# Fitting a nanobody to HisH

How does a binder grip a surface that mixes charge, exposed backbone and hydrophobic side chains? The site considered here, on the imidazole glycerol phosphate synthase subunit HisH from Bacteroidota, presents all three. Its polar groups need partners to replace the water they lose on binding, while its nonpolar patches need a close fit.

Target sequence: MNEISNSSGSQSSDSGQRTSDSQKIVIIKYNAGNIRSVKNALLRLGYDAEITADPDVIRKADKVIFPGVGEASTTMAYLRKSGLDKLITSLKQPVIGICLGMQLMCSFSEEGNVDCLNIFEEKVRKFQMPEPNAENIKIPHMGWNTITNVQSPLFDASLEGEYVYFVHSFYVAMGDHTAATTNYIHPYSSALQKDNFYATQFHPEKSGSVGERILTNFLKL

Starting nanobody: QVQLVETGGGLVQAGGSLRLSCAASGNDFIINLMGWFRQAPGKQRELVAAILIDGIEDYADSVKGRFTISRDNTKGSVYLQMNSLKPEDTAVYYCAADEDGVDFDEYEYWGRGTQVTVSS

The predicted pose of the binder on its target:
């Protein structure tokens, strides 16, 4: 029955997007905030993601989103107790960490001085003021800033130098897996990639059309 | 459903202090963003101060240095210490919260408010 659906569109059929082969997207539920905002951003893009901590549902998903805001050491304790730490590191499908999720995917965080998931060997450090009494520099970094030196399928070339939204007091150091760079006080990794693991320090769900393009690029992998 | 209950409002003379408290209950997720807004008669409601679960704070310029926001994650409460009060601080103060907020501009839940009156 069907080779009809591969037509070049003279029949106006939308065979690619309407097929029975719907993408399953999961947002990992754990002891952190920002989960609902990510789901709402995906809904605006036409994707209905499931929020769950069920390992079987997560393993079977086509895409996994590991969002979050919160404190690294208490959150890592939760991940270890629940077994989510081993589940996340075992995933083979595309996974994206957002903000706290990115930092938890690193090897170590100065926030509570905790060993993290060690997907990326890069480390999380606390911002320090470059000079006493520096005006117009505040910690946390909060607001719009650019991403540069983009190097990942997450970023098409037109995203070089675009503005995205940041809110964080700790940053990921530059390293071999740096996929985007941002300068606040000094350069740091605003995105990482290694194999199937992607991560952003910024919040694409709060970054307007630029963030929507980045999320869309992830969901098309 | 999240409910927010404010306490601590009242009448105080200029230069005095008040401490507002807000308790949250009924939340299904950890509440990331909590804050205080105020609305004086004839004016639009404005942000006073807000705090994220990891301690990141934001303040209106008009209250910086005089007001301090804090939270107790164990009790699910947020506090506003208001020092050096001025008559222009007179307003109804509202507790606000958002379970997933990451910036300080969207709040899903609101309390009924508590009156603060600063006499000269």
């Amino acid at each position: 029955m069907n080779e009809i659906s591969n037509s070049s569109g003279s029949q106006s059929s939308d065979s690619g997007q309407r097929t029975s082969d719907s993408q399953k997207i999961v947002i990992i539920k754990y002891n952190a905030g920002n989960i609902r905002s990510v789901k709402n951003a995906l809904l605006r893009l036409g994707y209905d993601a499931e929020i769950t901590a069920d390992p079987d549902v997560i393993r079977k998903a086509d895409k996994v989103i590991f969002p979050g805001v919160g404190e690294a050491s208490t959150t890592m304790a939760y991940l270890r107790k629940s077994g989510l730490d081993k589940l996340i590191t075992s995933l083979k499908q595309p996974v994206i960490g957002i903000c706290l999720g990115m930092q938890l995917m690193c090897s170590f965080s100065e926030e509570g001085n905790v060993d993290c998931l060690n997907i990326f060997e890069e480390k999380v450090r606390k911002f320090q003021m470059p000079e006493p009494n520096a005006e117009n520099i505040k910690i946390p970094h909060m607001g719009w800033n650019t991403i540069t030196n983009v190097q990942s399928p997450l970023f098409d070339a037109s995203l070089e130098g675009e503005y995205v939204y940041f809110v964080h007091s700790f940053y990921v150091a530059m390293g071999d897996h740096t996929a985007a760079t941002t300068n606040y006080i000094h350069p740091y990794s605003s995105a990482l990639q290694k194999d199937n693991f992607y991560a952003t320090q910024f919040h694409p769900e709060k970054s307007g059309s630029v963030g929507e393009r980045i999320l869309t690029n992830f969901l098309k992998l | 459903q999240v409910q927010l209950v404010e306490t601590g409002g009242g009448l105080v003379q200029a230069g005095g202090s008040l401490r507002l408290s807000c308790a949250a209950s009924g939340n299904d997720f950890i509440i990331n963003l909590m804050g205080w807004f105020r609305q004086a008669p004839g004016k639009q409601r404005e942000l006073v101060a807000a705090i994220l679960i990891d301690g990141i704070e934001d303040y209106a310029d008009s209250v910086k240095g005089r007001f301090t926001i804090s939270r107790d994650n164990t009790k699910g409460s947020v506090y506003l210490q208001m020092n050096s009060l001025k008559p222009e601080d007179t307003a109804v103060y509202y507790c606000a919260a958002d379970e997933d907020g990451v910036d300080f501009d969207e709040y899903e839940y609101w309390g009924r408010g508590t009156q603060v009156t600063v006499s000269s």

Residues are numbered sequentially along each chain, not by an antibody scheme. All structures and binding outcomes here are computed predictions, and none comes from an assay. Each trial applies a pair of mutations to the running best, initially the starting nanobody.

## Trial 1: Phe29→Leu and Asp100→Glu

In the binder's CDR1, Phe29 rests against target Lys29 and Arg36. In CDR3, Asp100 hydrogen-bonds to the target backbone from Asn34 to Ser37.

The pair is predicted to leave a weaker binder and is dropped. No reliable pose emerges. Glutamate may overshoot the backbone groups that aspartate reaches, or leucine may cover less surface than the ring.

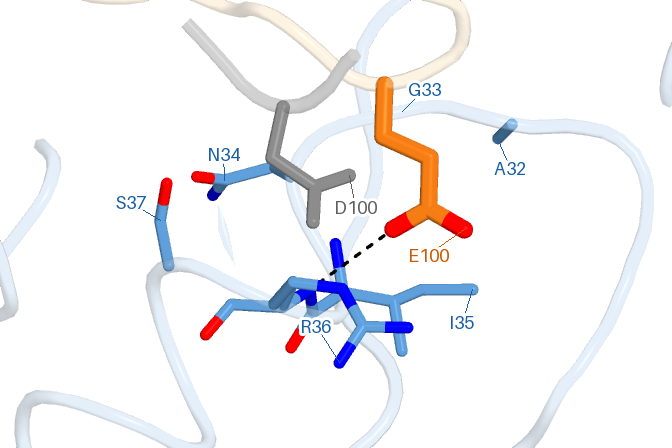
Asp100→Glu near target Asn34, Arg36 and Ser37, with the old side chain gray, the new one orange and target residues blue. Here and below, any dashes link polar atoms that lie close in one sampled model; the text follows the consensus of the predictions, so the two can differ.

## Trial 2: Phe29→Tyr and Asp54→Gly

Binder Phe29 again starts against target Lys29 and Arg36, while Asp54 in CDR2 lies against target Gly70.

Against the running best, the prediction comes out better, and both mutations are kept. Tyr29 contacts target Arg36 and Ile51, Gly54 only grazes the Gly70 loop, and binder Asp100 gains a salt bridge to Arg36. Tyrosine may suit this partly polar surface, and removing Asp54 may ease repulsion from target Glu71 and Glu111.

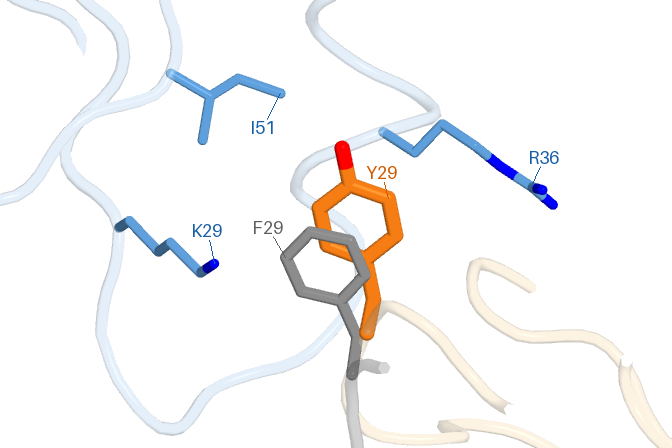
Phe29→Tyr with target Lys29, Arg36 and Ile51.

## Trial 3: Ile53→Tyr and Asp103→Pro

Binder Ile53 in CDR2 makes a hydrophobic contact with target Val69, and Asp103 in CDR3 leans on target Tyr165.

One would expect this variant to bind more weakly than the running best, so it is set aside. Its placement is uncertain. Tyrosine may be too large beside Val69, or proline may constrain CDR3 unfavorably.

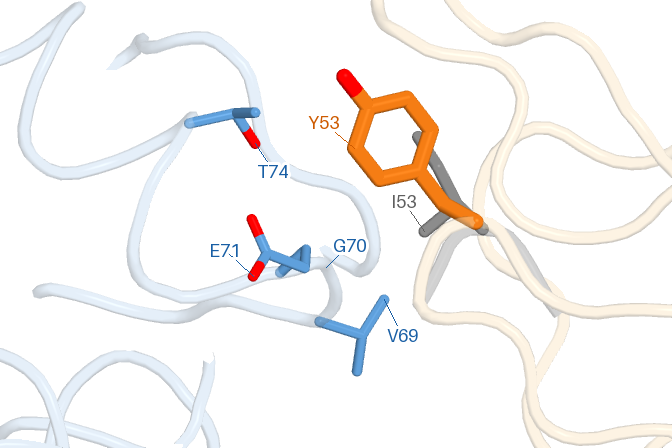
Ile53→Tyr with target Val69, Gly70, Glu71 and Thr74.

## Trial 4: Ile56→Lys and Glu99→Asn

Binder Ile56 in CDR2 covers target Pro140 and Val167. Glu99 in CDR3 forms a salt bridge with target Arg36.

These mutations render the binder far less potent in the prediction and are discarded. Without a dependable pose we can only infer why: lysine brings charge to a nonpolar patch, while asparagine gives up an ion pair.

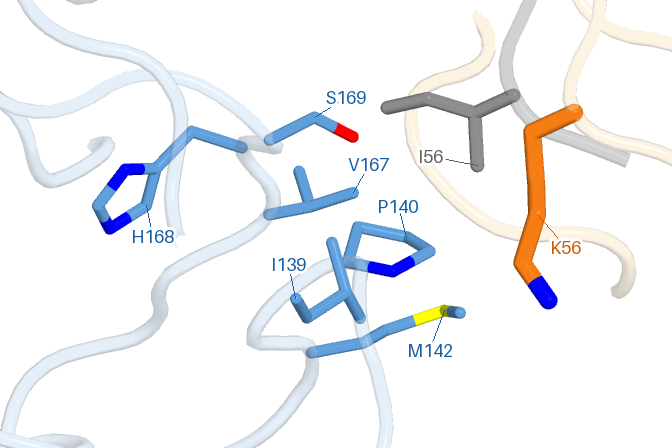
Ile56→Lys near target Pro140, Met142 and Val167.

## Trial 5: Val102→Thr and Asp103→Ser

Both of these CDR3 residues touch target Tyr165, and Val102 also meets target Lys206.

Predicted affinity roughly matches that of the running best, which stays in place. Thr102 contacts target Val167 and Lys206 and makes a backbone hydrogen bond with Tyr165, while Ser103 brushes Met142 and Tyr165. Threonine's valine-like shape may explain the tolerance, and the charge at binder position 103 appears dispensable.

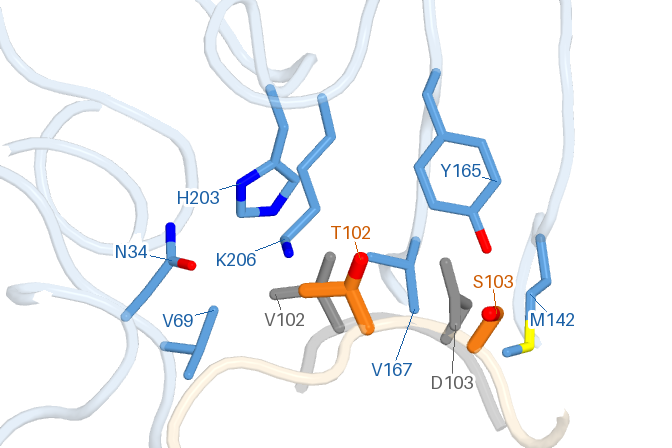
Val102→Thr and Asp103→Ser near target Met142, Tyr165, Val167 and Lys206.

## Trial 6: Ile30→Ser and Ile56→Val

Binder Ile30 in CDR1 sits on target Asn31 and Ala32, and Ile56 on target Pro140 and Val167.

In the modelled complex, the variant binds less favorably than the running best and is not kept. The model cannot place it with confidence. Both mutations remove nonpolar surface, which plausibly loosens the fit.

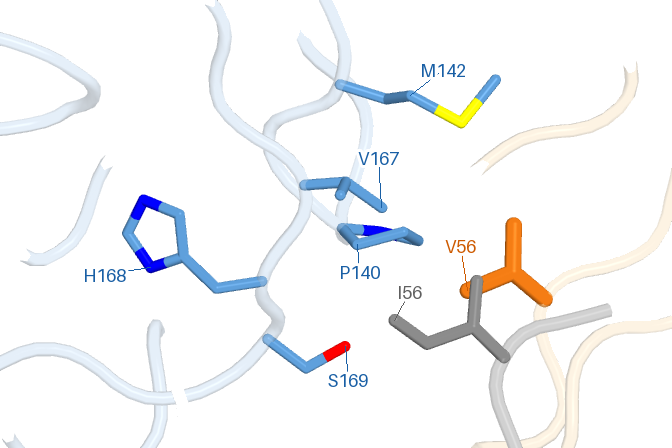
Ile56→Val near target Pro140, Met142 and Val167.

## Trial 7: Gly54→Trp and Asp103→Gly

Binder Gly54 lies at the edge of contact with target Gly70, Glu71 and Glu111, while Asp103 touches target Tyr165.

The predicted result is a weaker binder, with no trustworthy pose, and the running best stands. Tryptophan may crowd the Gly70 loop. Since serine at binder position 103 is tolerated in trial 5, any cost of glycine there may reflect added flexibility more than lost charge.

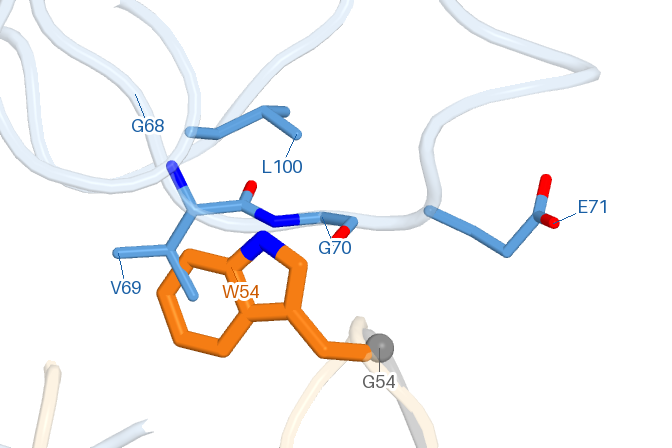
Gly54→Trp, laid onto the earlier design's pose, near target Val69, Gly70 and Glu71.

## Trial 8: Asn32→Gly and Leu52→Met

Binder Asn32 in CDR1 presses on target Val69, and Leu52 in CDR2 scarcely reaches target Val167.

The prediction is far better than for the running best, and both mutations carry forward. Met52 now packs against Val167, while Gly32 skims target Gly33. Elsewhere, binder Tyr29 meets target Lys29, and binder Asp100 and Val102 gain backbone hydrogen bonds with target Asn34 and Tyr165, respectively. Asp100 loses its bridge to Arg36, and Asp103 leaves Tyr165. A smaller residue at 32 and a longer reach at 52 may together let the loops reseat.

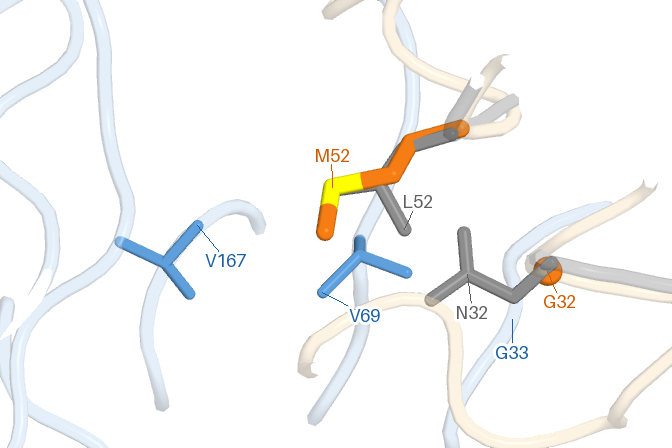
Asn32→Gly and Leu52→Met with target Gly33, Val69 and Val167.

## Trial 9: Ile30→Trp and Met52→Leu

Binder Ile30 contacts target Asn31 and Ala32, and Met52 contacts target Val167.

We would expect this variant to bind about as tightly as the running best, which is retained. Trp30 keeps only the Asn31 contact, Leu52 draws back from Val167, and binder Ile53 picks up target Gly33. The tie hints that Gly32 matters more than Met52 in trial 8, although Trp30 could be masking a loss.

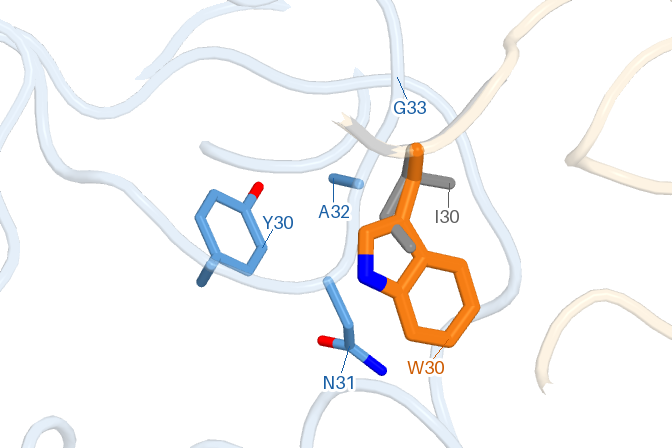
Ile30→Trp with target Tyr30, Asn31, Ala32 and Gly33.

## Trial 10: Gly54→Asp and Glu99→Asp

Binder Gly54 is barely in reach of the target's Gly70 loop. Glu99 lies along target Arg36, pairs with its charge and shares a backbone hydrogen bond with target Asn34.

The pair is predicted to make binding less potent and is dropped. Asp54 touches Gly70, and Asp99 keeps the salt bridge but loses the packing and backbone bond. Binder Tyr29 also loses target Lys29 and Ile51. The shorter acid at 99, or the restored charge near target Glu71, may shift the binder.

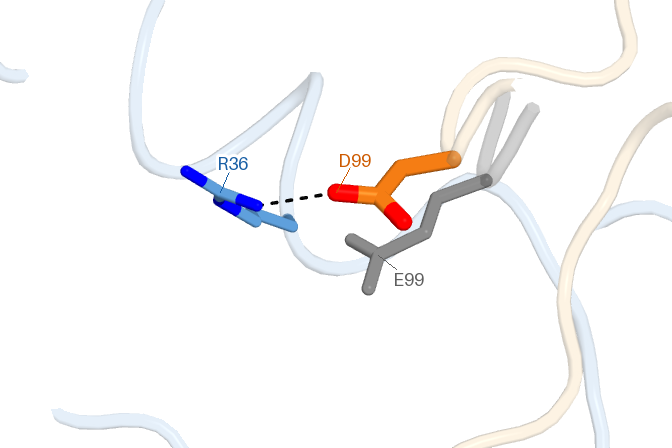
Glu99→Asp with target Arg36.

## Trial 11: Gly54→Asp and Asp100→Arg

Binder Gly54 again starts beside the Gly70 loop. Asp100 hydrogen-bonds with target Asn34 and Ser37 and forms a salt bridge with target Lys206.

Computed affinity falls far below that of the running best, and the variant, which has no credible pose, is discarded. Asp54 also appears in the milder loss of trial 10, so suspicion falls on Arg100, a long cation near target Arg36 and Lys206.

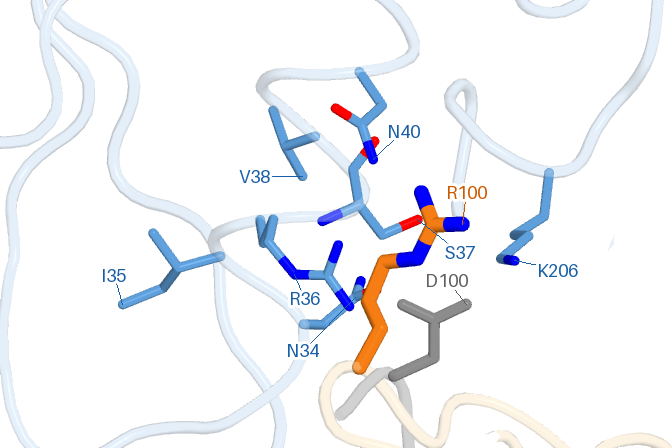
Asp100→Arg, laid onto the earlier design's pose, near target Asn34, Arg36, Ser37 and Lys206.

## Trial 12: Ile30→Phe and Phe104→Leu

Binder Ile30 touches target Asn31 and Ala32, while Phe104 in CDR3 rests on target Met142.

Modelled binding is less favorable, so the running best remains. Phe30 retains only Asn31, and Leu104 still meets Met142. Because a larger ring at binder position 30 is tolerated in trial 9, losing the aromatic contact with methionine is the likelier cause, though this is unproven.

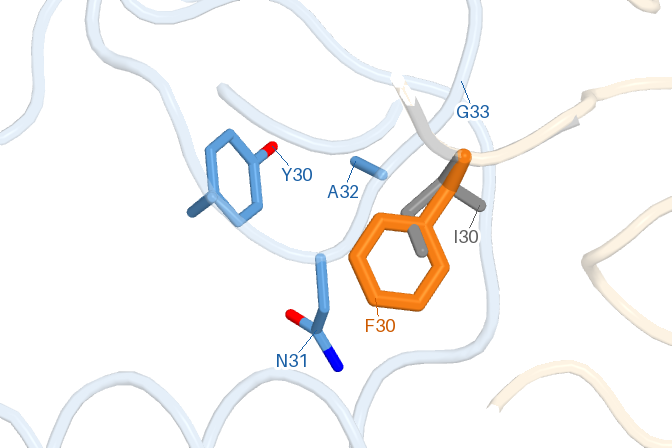
Ile30→Phe with target Tyr30, Asn31, Ala32 and Gly33.

## Trial 13: Tyr29→Phe and Val102→Met

Binder Tyr29 spans target Lys29, Arg36 and Ile51. Val102 nestles among target Asn34, Val167, His203 and Lys206, with a backbone hydrogen bond to Tyr165.

The mutations leave a binder predicted to be weaker, and neither is kept. Both new residues preserve these contacts, and Phe29 adds target Ile35, so their own contacts do not explain the result. Binder Asp100 loses its backbone bond to Asn34, perhaps because methionine displaces the loop.

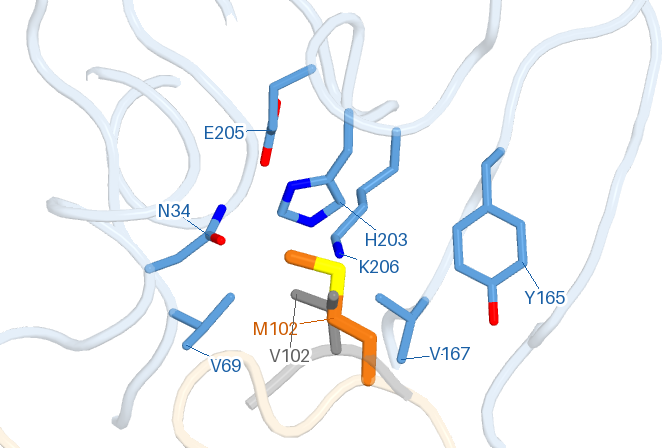
Val102→Met near target Asn34, Tyr165, Val167, His203 and Lys206.

## Trial 14: Glu99→Asp and Val102→Ile

Binder Glu99 engages target Arg36 and the Asn34 backbone, while Val102 occupies its niche beside target His203 and Lys206.

Compared with the running best, the prediction is worse, and the pair is set aside. Ile102 keeps valine's contacts, Asp99 still pairs with Arg36, and binder Asp103 gains a bridge to Lys206. However, binder positions 99 and 100 both lose backbone bonds to Asn34. A shorter acid or extra bulk may disturb the seating of CDR3.

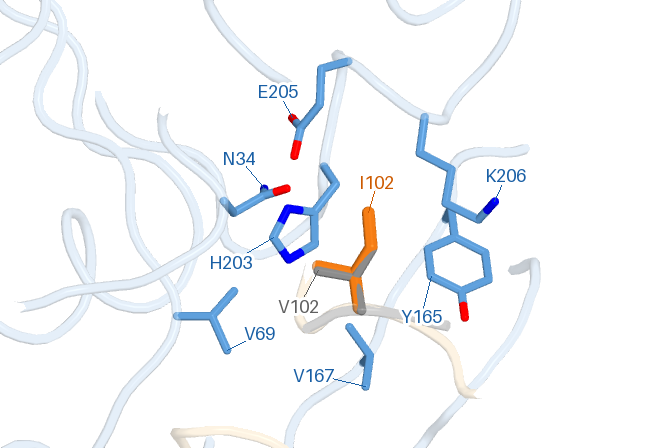
Val102→Ile near target Asn34, Tyr165, Val167, His203 and Lys206.

## Trial 15: Gly32→Ser and Asp100→Ser

Binder Gly32 lightly touches target Gly33. Asp100 hydrogen-bonds with target Asn34 and Ser37 and pairs with target Lys206.

One would expect this variant to bind more tightly than the running best, and both mutations are kept. Ser32 grazes target Gly33, Asn34 and Val69, Ser100 only brushes Asn34 and Ser37, and binder Ile30 gains Gly33. These contacts do not readily explain the gain. Burying aspartate may cost more than its bonds repay, and a preference for small residues at 100 would also fit the glutamate and arginine trials.

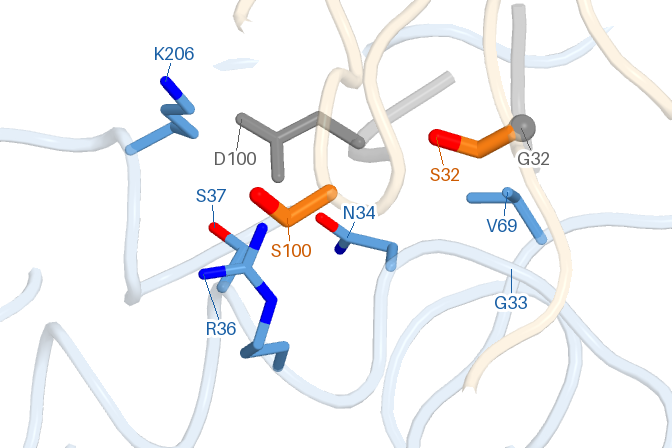
Asp100→Ser and Gly32→Ser near target Gly33, Asn34, Ser37, Val69 and Lys206.

## What the target asks of a binder

The best design overall is that of trial 15, which carries Phe29→Tyr, Asn32→Ser, Leu52→Met, Asp54→Gly and Asp100→Ser. It is predicted to bind far better than the start, with a confidently modelled interface.

Final nanobody: QVQLVETGGGLVQAGGSLRLSCAASGNDYIISLMGWFRQAPGKQRELVAAIMIGGIEDYADSVKGRFTISRDNTKGSVYLQMNSLKPEDTAVYYCAADESGVDFDEYEYWGRGTQVTVSS

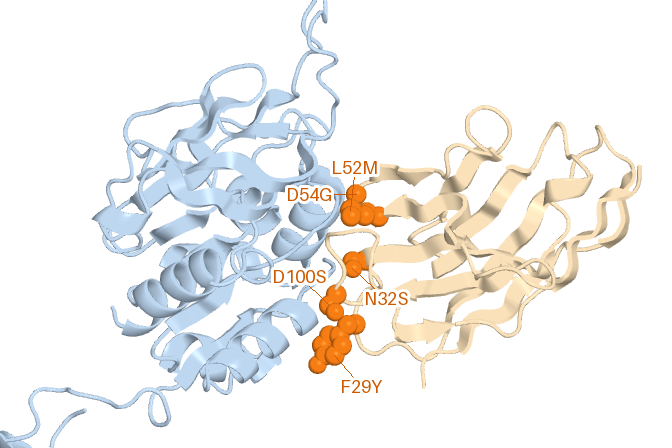
The final complex, with the target pale blue, the binder pale orange and side chains that differ from the start as orange spheres.

Because every trial pairs two mutations, preferences at single positions remain inferences. The predictions favor an interface organized around target Arg36, with binder Tyr29 against it and binder Glu99 and Glu108 supplying salt bridges. Around this lie nonpolar binder side chains: Ile30 on the target's Asn31 loop, Met52 on Val167, Ile53 on Val69, Ile56 on Pro140 and Phe104 on Met142. Binder position 102, against target His203 and Lys206, appears to need a valine-sized residue, and positions 32, 54 and 100 favor small, uncharged ones.

The predictions argue against extra bulk at binder positions 53, 54, 100 and 102, positive charge at 56 or 100, an acid at 54, and shortening Ile56 or Glu99. Even the loss of a salt bridge can accompany better predicted binding, so each polar contact should be weighed against the cost of burying it.